# Nanobody variants against an ArsR family regulator

The target is a DNA-binding transcriptional regulator of the ArsR family from Hyphomicrobiales.

Target sequence: MTRRLDEQSINSAATLLSAIENPKRLAILRILIEGEMPVGHLAETVGLSQSALSQHLAKLRNANVVQTRRDAQTIYYFSRSEPVRQILAALEDIFSEPVSKLSHSA

Starting nanobody (each chain is numbered sequentially): EVQLLESGGGLVQPGGSLRLSCAASGFTFKDSIMSWVRQAPGKGPEWVSGIGYRFRGTYYADSVKGRFTISRDNSKNTLYLQMNSLRAEDTAVYYCAKSQIWGSLSGLEYRGQGTLVTVSS

All structures and effects here come from computation, not from experiment.

Design 1. The isoleucine 101 to lysine mutant looks like a step backward in predicted binding. In the binder's CDR3, Ile101 rests against target Glu36 and Tyr76. Lysine could in principle pair with the glutamate, but the variant cannot be placed reliably, so lost hydrophobic packing is only a likely cause. The starting nanobody remains the working design.

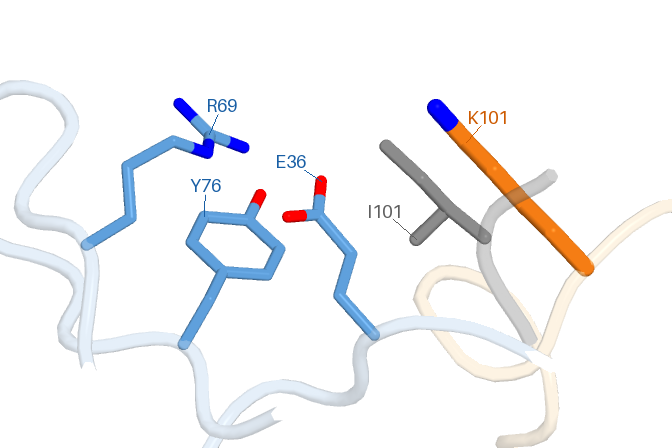
Isoleucine 101 to lysine near target Glu36, Arg69 and Tyr76, with the old side chain gray, the new one orange and target residues blue. The close-ups each come from a single predicted structure, whose polar contacts are dashed; the text follows the consensus of the predictions, so the two can differ.

Design 2. If the binder is edited from tyrosine 53 to histidine, it is expected to bind less strongly. Tyr53, in CDR2, lies against target Glu34 and hydrogen bonds to it through the backbone. Histidine's contacts are uncertain, but its smaller, more polar ring may pack less well.

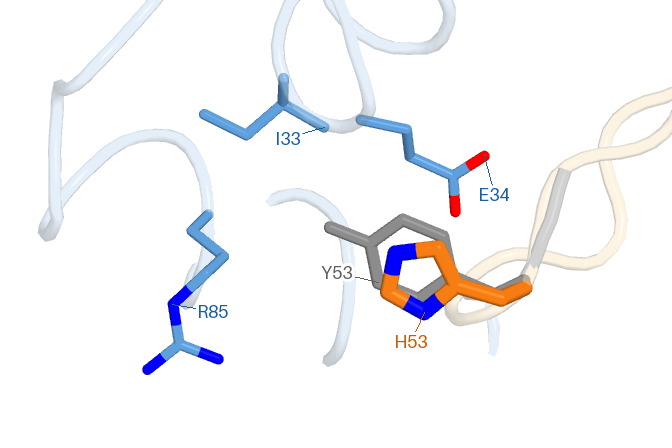
Tyrosine 53 to histidine, with target Ile33, Glu34 and Arg85.

Design 3. When you change glycine 52 to methionine, predicted affinity falls. Gly52, in CDR2, only grazes target Glu34. No dependable structure emerges for the variant, though a long side chain plausibly crowds this spot.

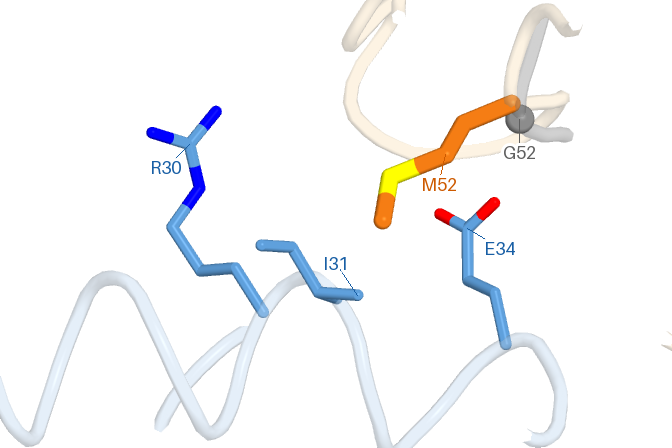
Glycine 52 to methionine, with target Arg30, Ile31 and Glu34.

Design 4. The model says arginine 54 to glutamate, together with isoleucine 101 to lysine, weakens the interface. Arg54, in CDR2, contacts target Glu34 and sits against the like-charged target Arg85, so an acid might seem suitable. However, the new contacts are unresolved, and Lys101 is already unfavorable alone, leaving the effect of Glu54 unknown.

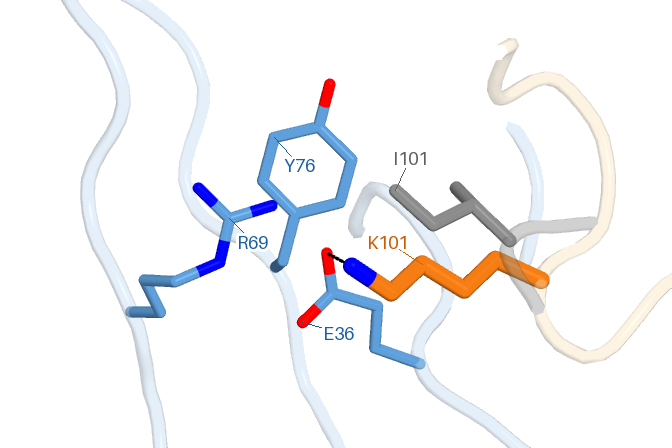
Isoleucine 101 to lysine, with target Glu36, Arg69 and Tyr76.

Design 5. Once glycine 52 to tyrosine and phenylalanine 55 to lysine are made, the binder is predicted to grip more loosely than the working design. Phe55, in CDR2, nestles among target Arg30, Ile33, Glu34, Leu88 and Glu92. The variant's placement is uncertain, and either losing that ring or adding bulk at 52 could be responsible.

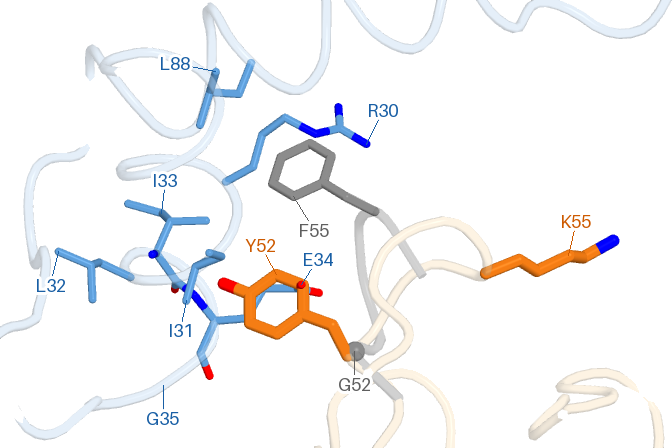
Phenylalanine 55 to lysine and glycine 52 to tyrosine, laid onto the earlier design's pose, with target Arg30, Ile33, Glu34 and Leu88.

Design 6. For the isoleucine 33 to leucine variant, modelled engagement of the target stays about the same. The binder's Ile33, in CDR1, presses on target Glu34, whereas leucine only brushes Glu34 and Gly35. Binder Arg54 also stops packing against Glu34, so these contacts appear to matter little. The working design is unchanged.

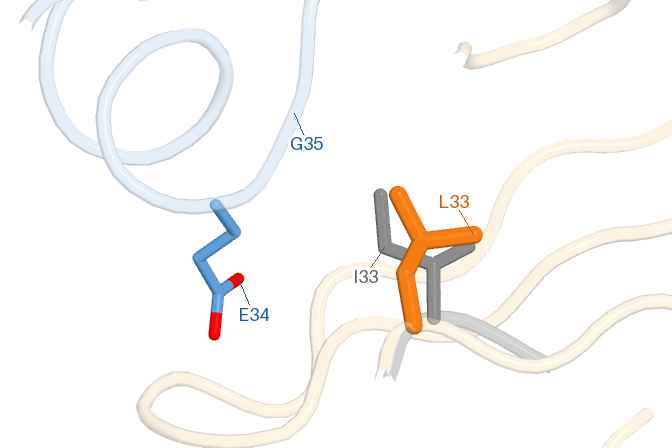
Isoleucine 33 to leucine, with target Glu34 and Gly35.

Design 7. The tryptophan 102 to leucine mutant looks like a setback in the prediction. Trp102, in CDR3, covers target Ile31, Gly35 and Met37, donates a hydrogen bond to the Ile31 backbone, and pairs its own backbone with that of Glu36. Leucine cannot be positioned with confidence, but it lacks both the broad ring and its hydrogen bond donor.

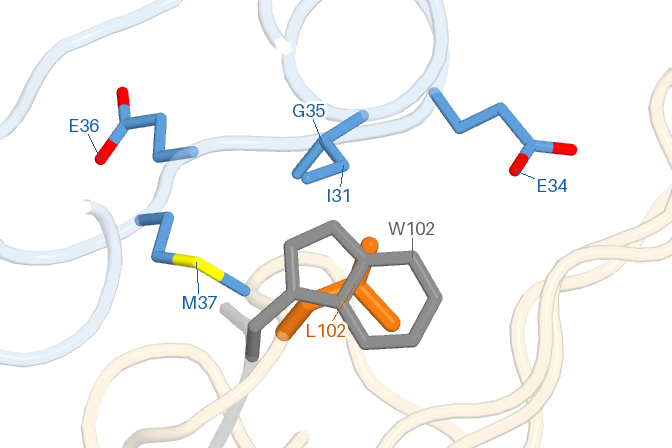
Tryptophan 102 to leucine, with target Ile31, Gly35, Glu36 and Met37.

Design 8. If the binder takes isoleucine 33 to glutamate and phenylalanine 55 to tryptophan, it is expected to bind less strongly. There is no trustworthy structure to separate the two. Glu33 may be repelled by target Glu34, and tryptophan may be too large for the site that Phe55 fills.

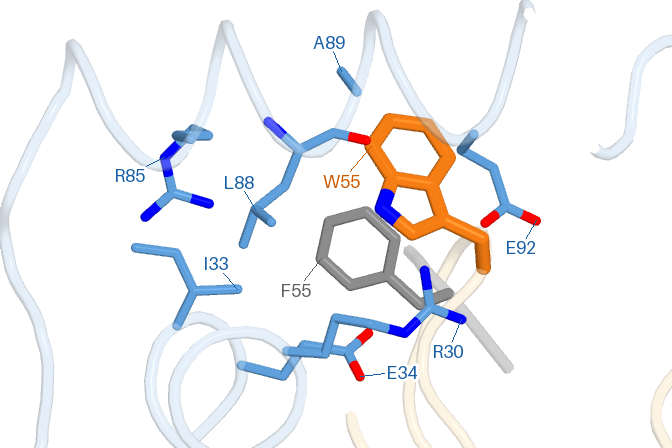
Phenylalanine 55 to tryptophan, laid onto the earlier design's pose, with target Arg30, Ile33, Glu34, Leu88 and Glu92.

Design 9. When you combine isoleucine 33 to leucine, arginine 54 to glutamine and glutamine 100 to lysine, predicted affinity rises. Gln54 keeps the contacts with target Glu34 without putting a positive charge beside target Arg85. Lys100, in CDR3, retains the backbone pairing with target Glu36, and its charge may suit this acidic stretch. Leu33 again makes only glancing contact and is neutral alone, which points to the other two without separating them. All three enter the working design.

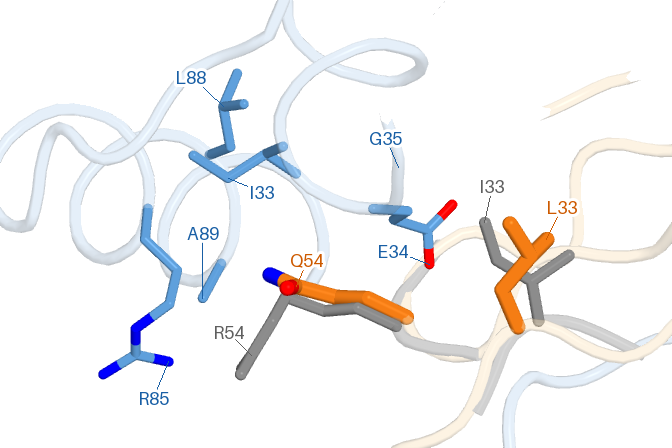
Arginine 54 to glutamine and isoleucine 33 to leucine, with target Glu34, Gly35 and Arg85.

Design 10. The model says glycine 57 to valine strengthens the interface. Gly57, in CDR2, has no lasting contact, while valine leans on Arg30 in a target helix. The added packing apparently outweighs changes elsewhere: binder Gln54 and Tyr59 lose packing on target Glu34 and Thr45, respectively, and framework Asp62 comes near the like-charged target Glu44. Val57 is carried forward.

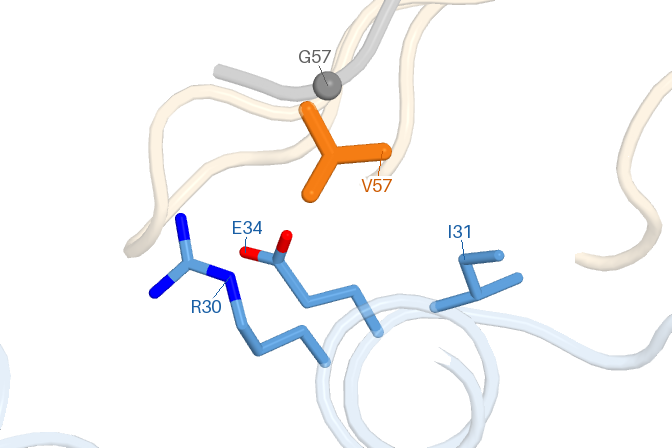
Glycine 57 to valine, with target Arg30, Ile31 and Glu34.

Design 11. Once serine 99 to threonine is made, the binder is predicted to grip more tightly than the working design. Neither residue makes steady contact with the target, although binder Tyr59 regains its packing on target Thr45. Direct contacts do not explain the gain, and the branched side chain may instead steady CDR3. Thr99 is kept.

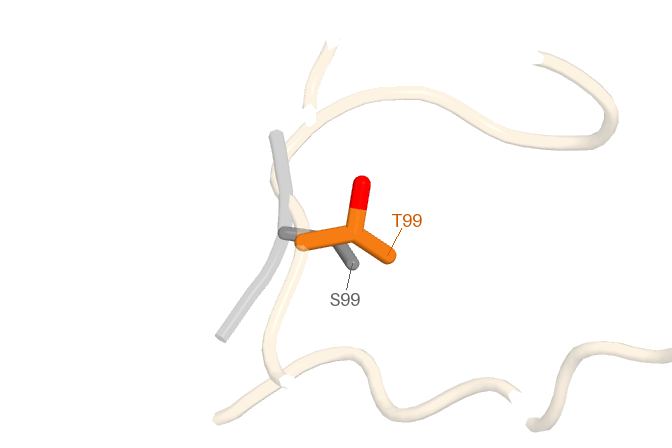
Serine 99 to threonine, with no target residue close enough to be drawn.

Design 12. With glycine 52 to asparagine and tryptophan 102 to valine, modelled engagement wanes sharply. The variant has no reliable arrangement on the target. Valine is probably too small to span target Ile31, Gly35 and Met37, and asparagine may crowd target Glu34, but the share of each is unknown.

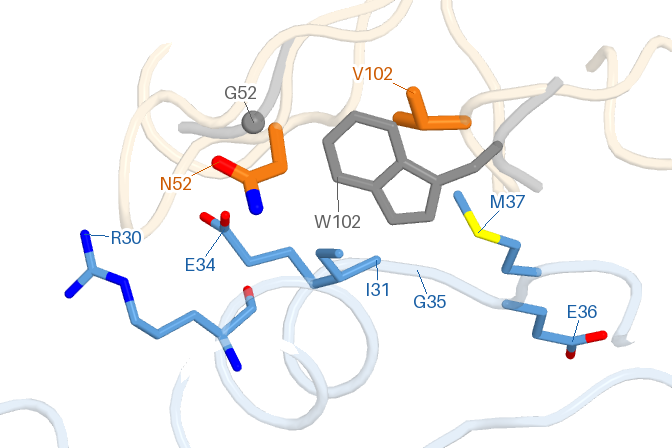
Tryptophan 102 to valine and glycine 52 to asparagine, laid onto the earlier design's pose, with target Ile31, Glu34, Gly35 and Met37.

Design 13. The tryptophan 102 to leucine mutant, now made from the current working design, looks like a large step backward in predicted binding. Leucine keeps the backbone pairing with target Glu36 and the packing on Met37, but loses the hydrogen bond to Ile31 and the packing on Ile31 and Gly35. Binder Tyr59 picks up contact with Ile31 while losing its hydrogen bond to target His41. Binder Val57 no longer packs against target Arg30, and binder Ser106 loses its hydrogen bond to target Tyr76. The indole ring thus seems to help seat the wider interface.

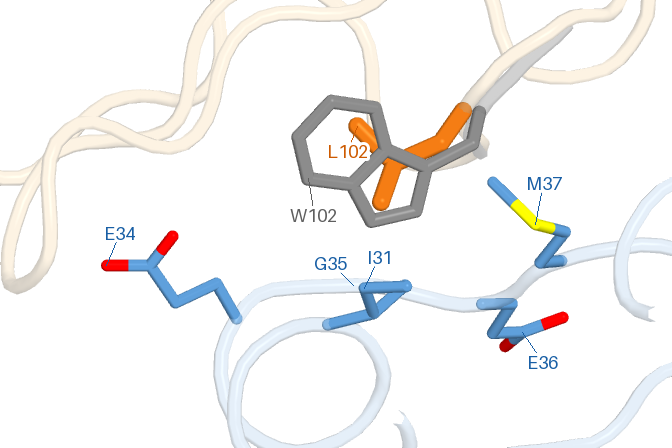
Tryptophan 102 to leucine, with target Ile31, Gly35, Glu36 and Met37.

Design 14. If the binder is edited from phenylalanine 55 to histidine, it is expected to bind far less strongly. Histidine still lies against target Arg30 and Leu88, and adds a hydrogen bond to Glu92 and a backbone one to Glu34. It gives up packing on target Ile33, Glu34 and Glu92, which suggests that polar bonds cannot replace nonpolar bulk between these helices.

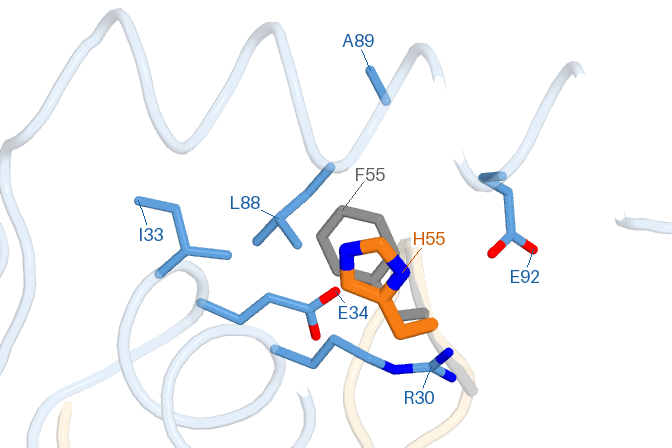
Phenylalanine 55 to histidine, with target Arg30, Ile33, Glu34, Leu88 and Glu92.

Design 15. When you change isoleucine 101 to valine, predicted affinity holds about level. Valine meets the same target residues, Glu36 and Tyr76, so a smaller branched hydrophobic side chain seems sufficient. Binder Tyr59 loses its hydrogen bond to target His41 at little apparent cost. The working design retains Ile101.

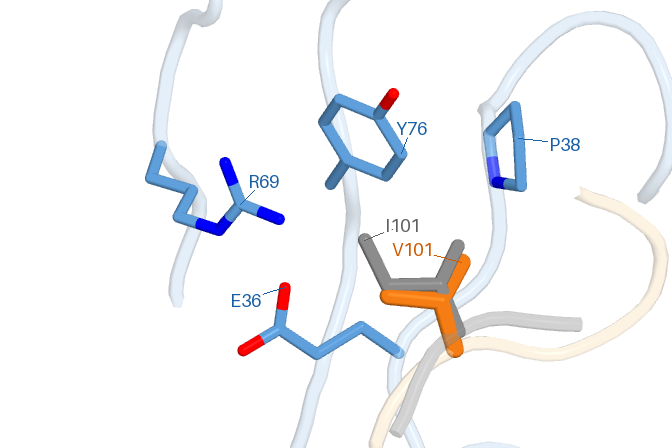
Isoleucine 101 to valine, with target Glu36, Pro38, Arg69 and Tyr76.

Design 16. The model says glutamine 54 to arginine, together with serine 106 to lysine, strengthens the interface. In the starting nanobody Arg54 lies beside target Arg85, but here it forms a salt bridge with target Asp93, hydrogen bonds to the Ala89 backbone and lies along Ala89 and Glu92. Its backbone bond to target Glu34 remains. In CDR3, Lys106 gives up serine's hydrogen bond to target Tyr76 and only skims Asp71 and Tyr76, and the bond from binder Tyr59 to target His41 is also lost. The contacts suggest that arginine drives the gain, though neither replacement is tested alone. Both join the working design.

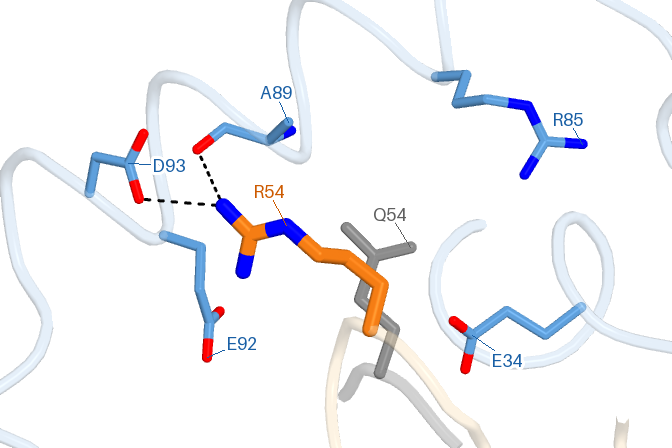
Glutamine 54 to arginine, with target Glu34, Arg85, Ala89, Glu92 and Asp93.

Design 17. Once phenylalanine 55 to glutamine is made, the binder is predicted to grip far more loosely than the working design. Glutamine adds hydrogen bonds to target Arg30 and the Leu88 backbone, but loses packing on target Ile33, Ala89 and Glu92. Next to it, binder Arg54 loses both its salt bridge and its packing, so the phenyl ring probably helps position its neighbor as well as filling the site.

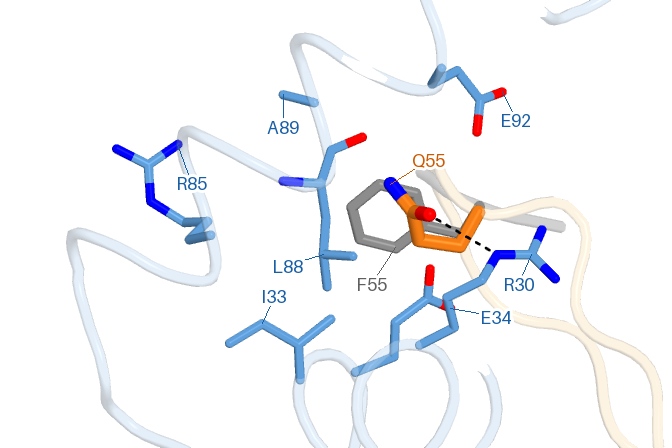
Phenylalanine 55 to glutamine, with target Arg30, Ile33, Leu88, Ala89 and Glu92.

Design 18. For the tryptophan 102 to phenylalanine variant, modelled engagement wanes. Phenylalanine preserves the contacts with target Glu36 and Met37, but loses the packing on Ile31 and Gly35 and cannot donate the hydrogen bond to Ile31. Binder Tyr59 gains contact with Ile31, apparently without compensating. An aromatic ring alone seems insufficient, and Trp102 stays.

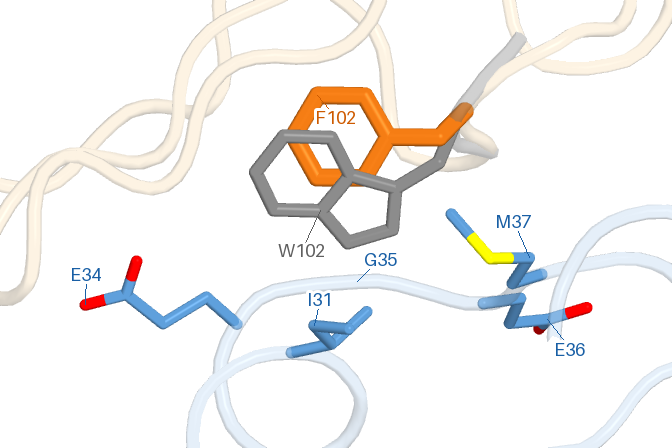
Tryptophan 102 to phenylalanine, with target Ile31, Gly35, Glu36 and Met37.

Design 19. The tyrosine 53 to valine mutant looks like a step backward in predicted binding. Valine keeps both the backbone hydrogen bond and the packing with target Glu34, while binder Arg54 loses its packing on target Glu92. The contacts explain little here, though the larger tyrosine may help hold CDR2 in shape.

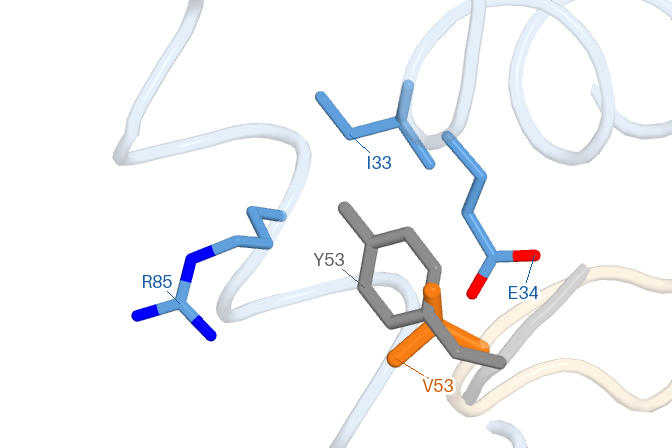
Tyrosine 53 to valine, with target Ile33, Glu34 and Arg85.

The best overall is design 16, which is predicted to bind far better than the start. It carries Leu33, Val57, Thr99, Lys100 and Lys106, with position 54 back at its original arginine.

Final sequence: EVQLLESGGGLVQPGGSLRLSCAASGFTFKDSLMSWVRQAPGKGPEWVSGIGYRFRVTYYADSVKGRFTISRDNSKNTLYLQMNSLRAEDTAVYYCAKTKIWGSLKGLEYRGQGTLVTVSS

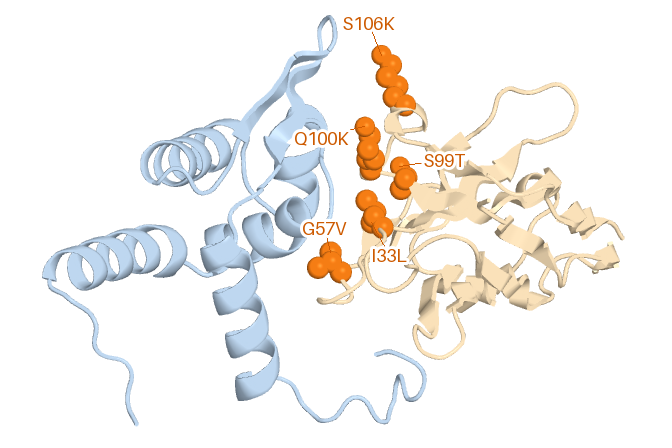
The whole final complex, with the target pale blue, the binder pale orange and side chains that differ from the start as orange spheres.

Against this target, the predictions favor a binder built around two aromatic anchors. Phe55 fills the site between the target helices bearing Arg30 and Leu88, and Trp102 covers target Ile31, Gly35 and Met37 while hydrogen bonding to the Ile31 backbone. Backbone hydrogen bonds tie binder positions 53 to 55 to target Glu34, and positions 100 and 102 to target Glu36.

Around these anchors, the predictions favor tyrosine at 53, valine at 57 against target Arg30, threonine at 99, and isoleucine or valine at 101 against target Tyr76. Arginine appears to suit 54 when it can reach target Asp93. Position 33 accepts isoleucine or leucine, and the lysines at 100 and 106 accompany gains without being tested alone.

The predictions argue against polar side chains at 55, even ones that add hydrogen bonds, as well as smaller residues at 53 or 102 and lysine at 101. They also favor leaving glycine at 52, since every design with a side chain there fares worse, although only methionine is tried alone.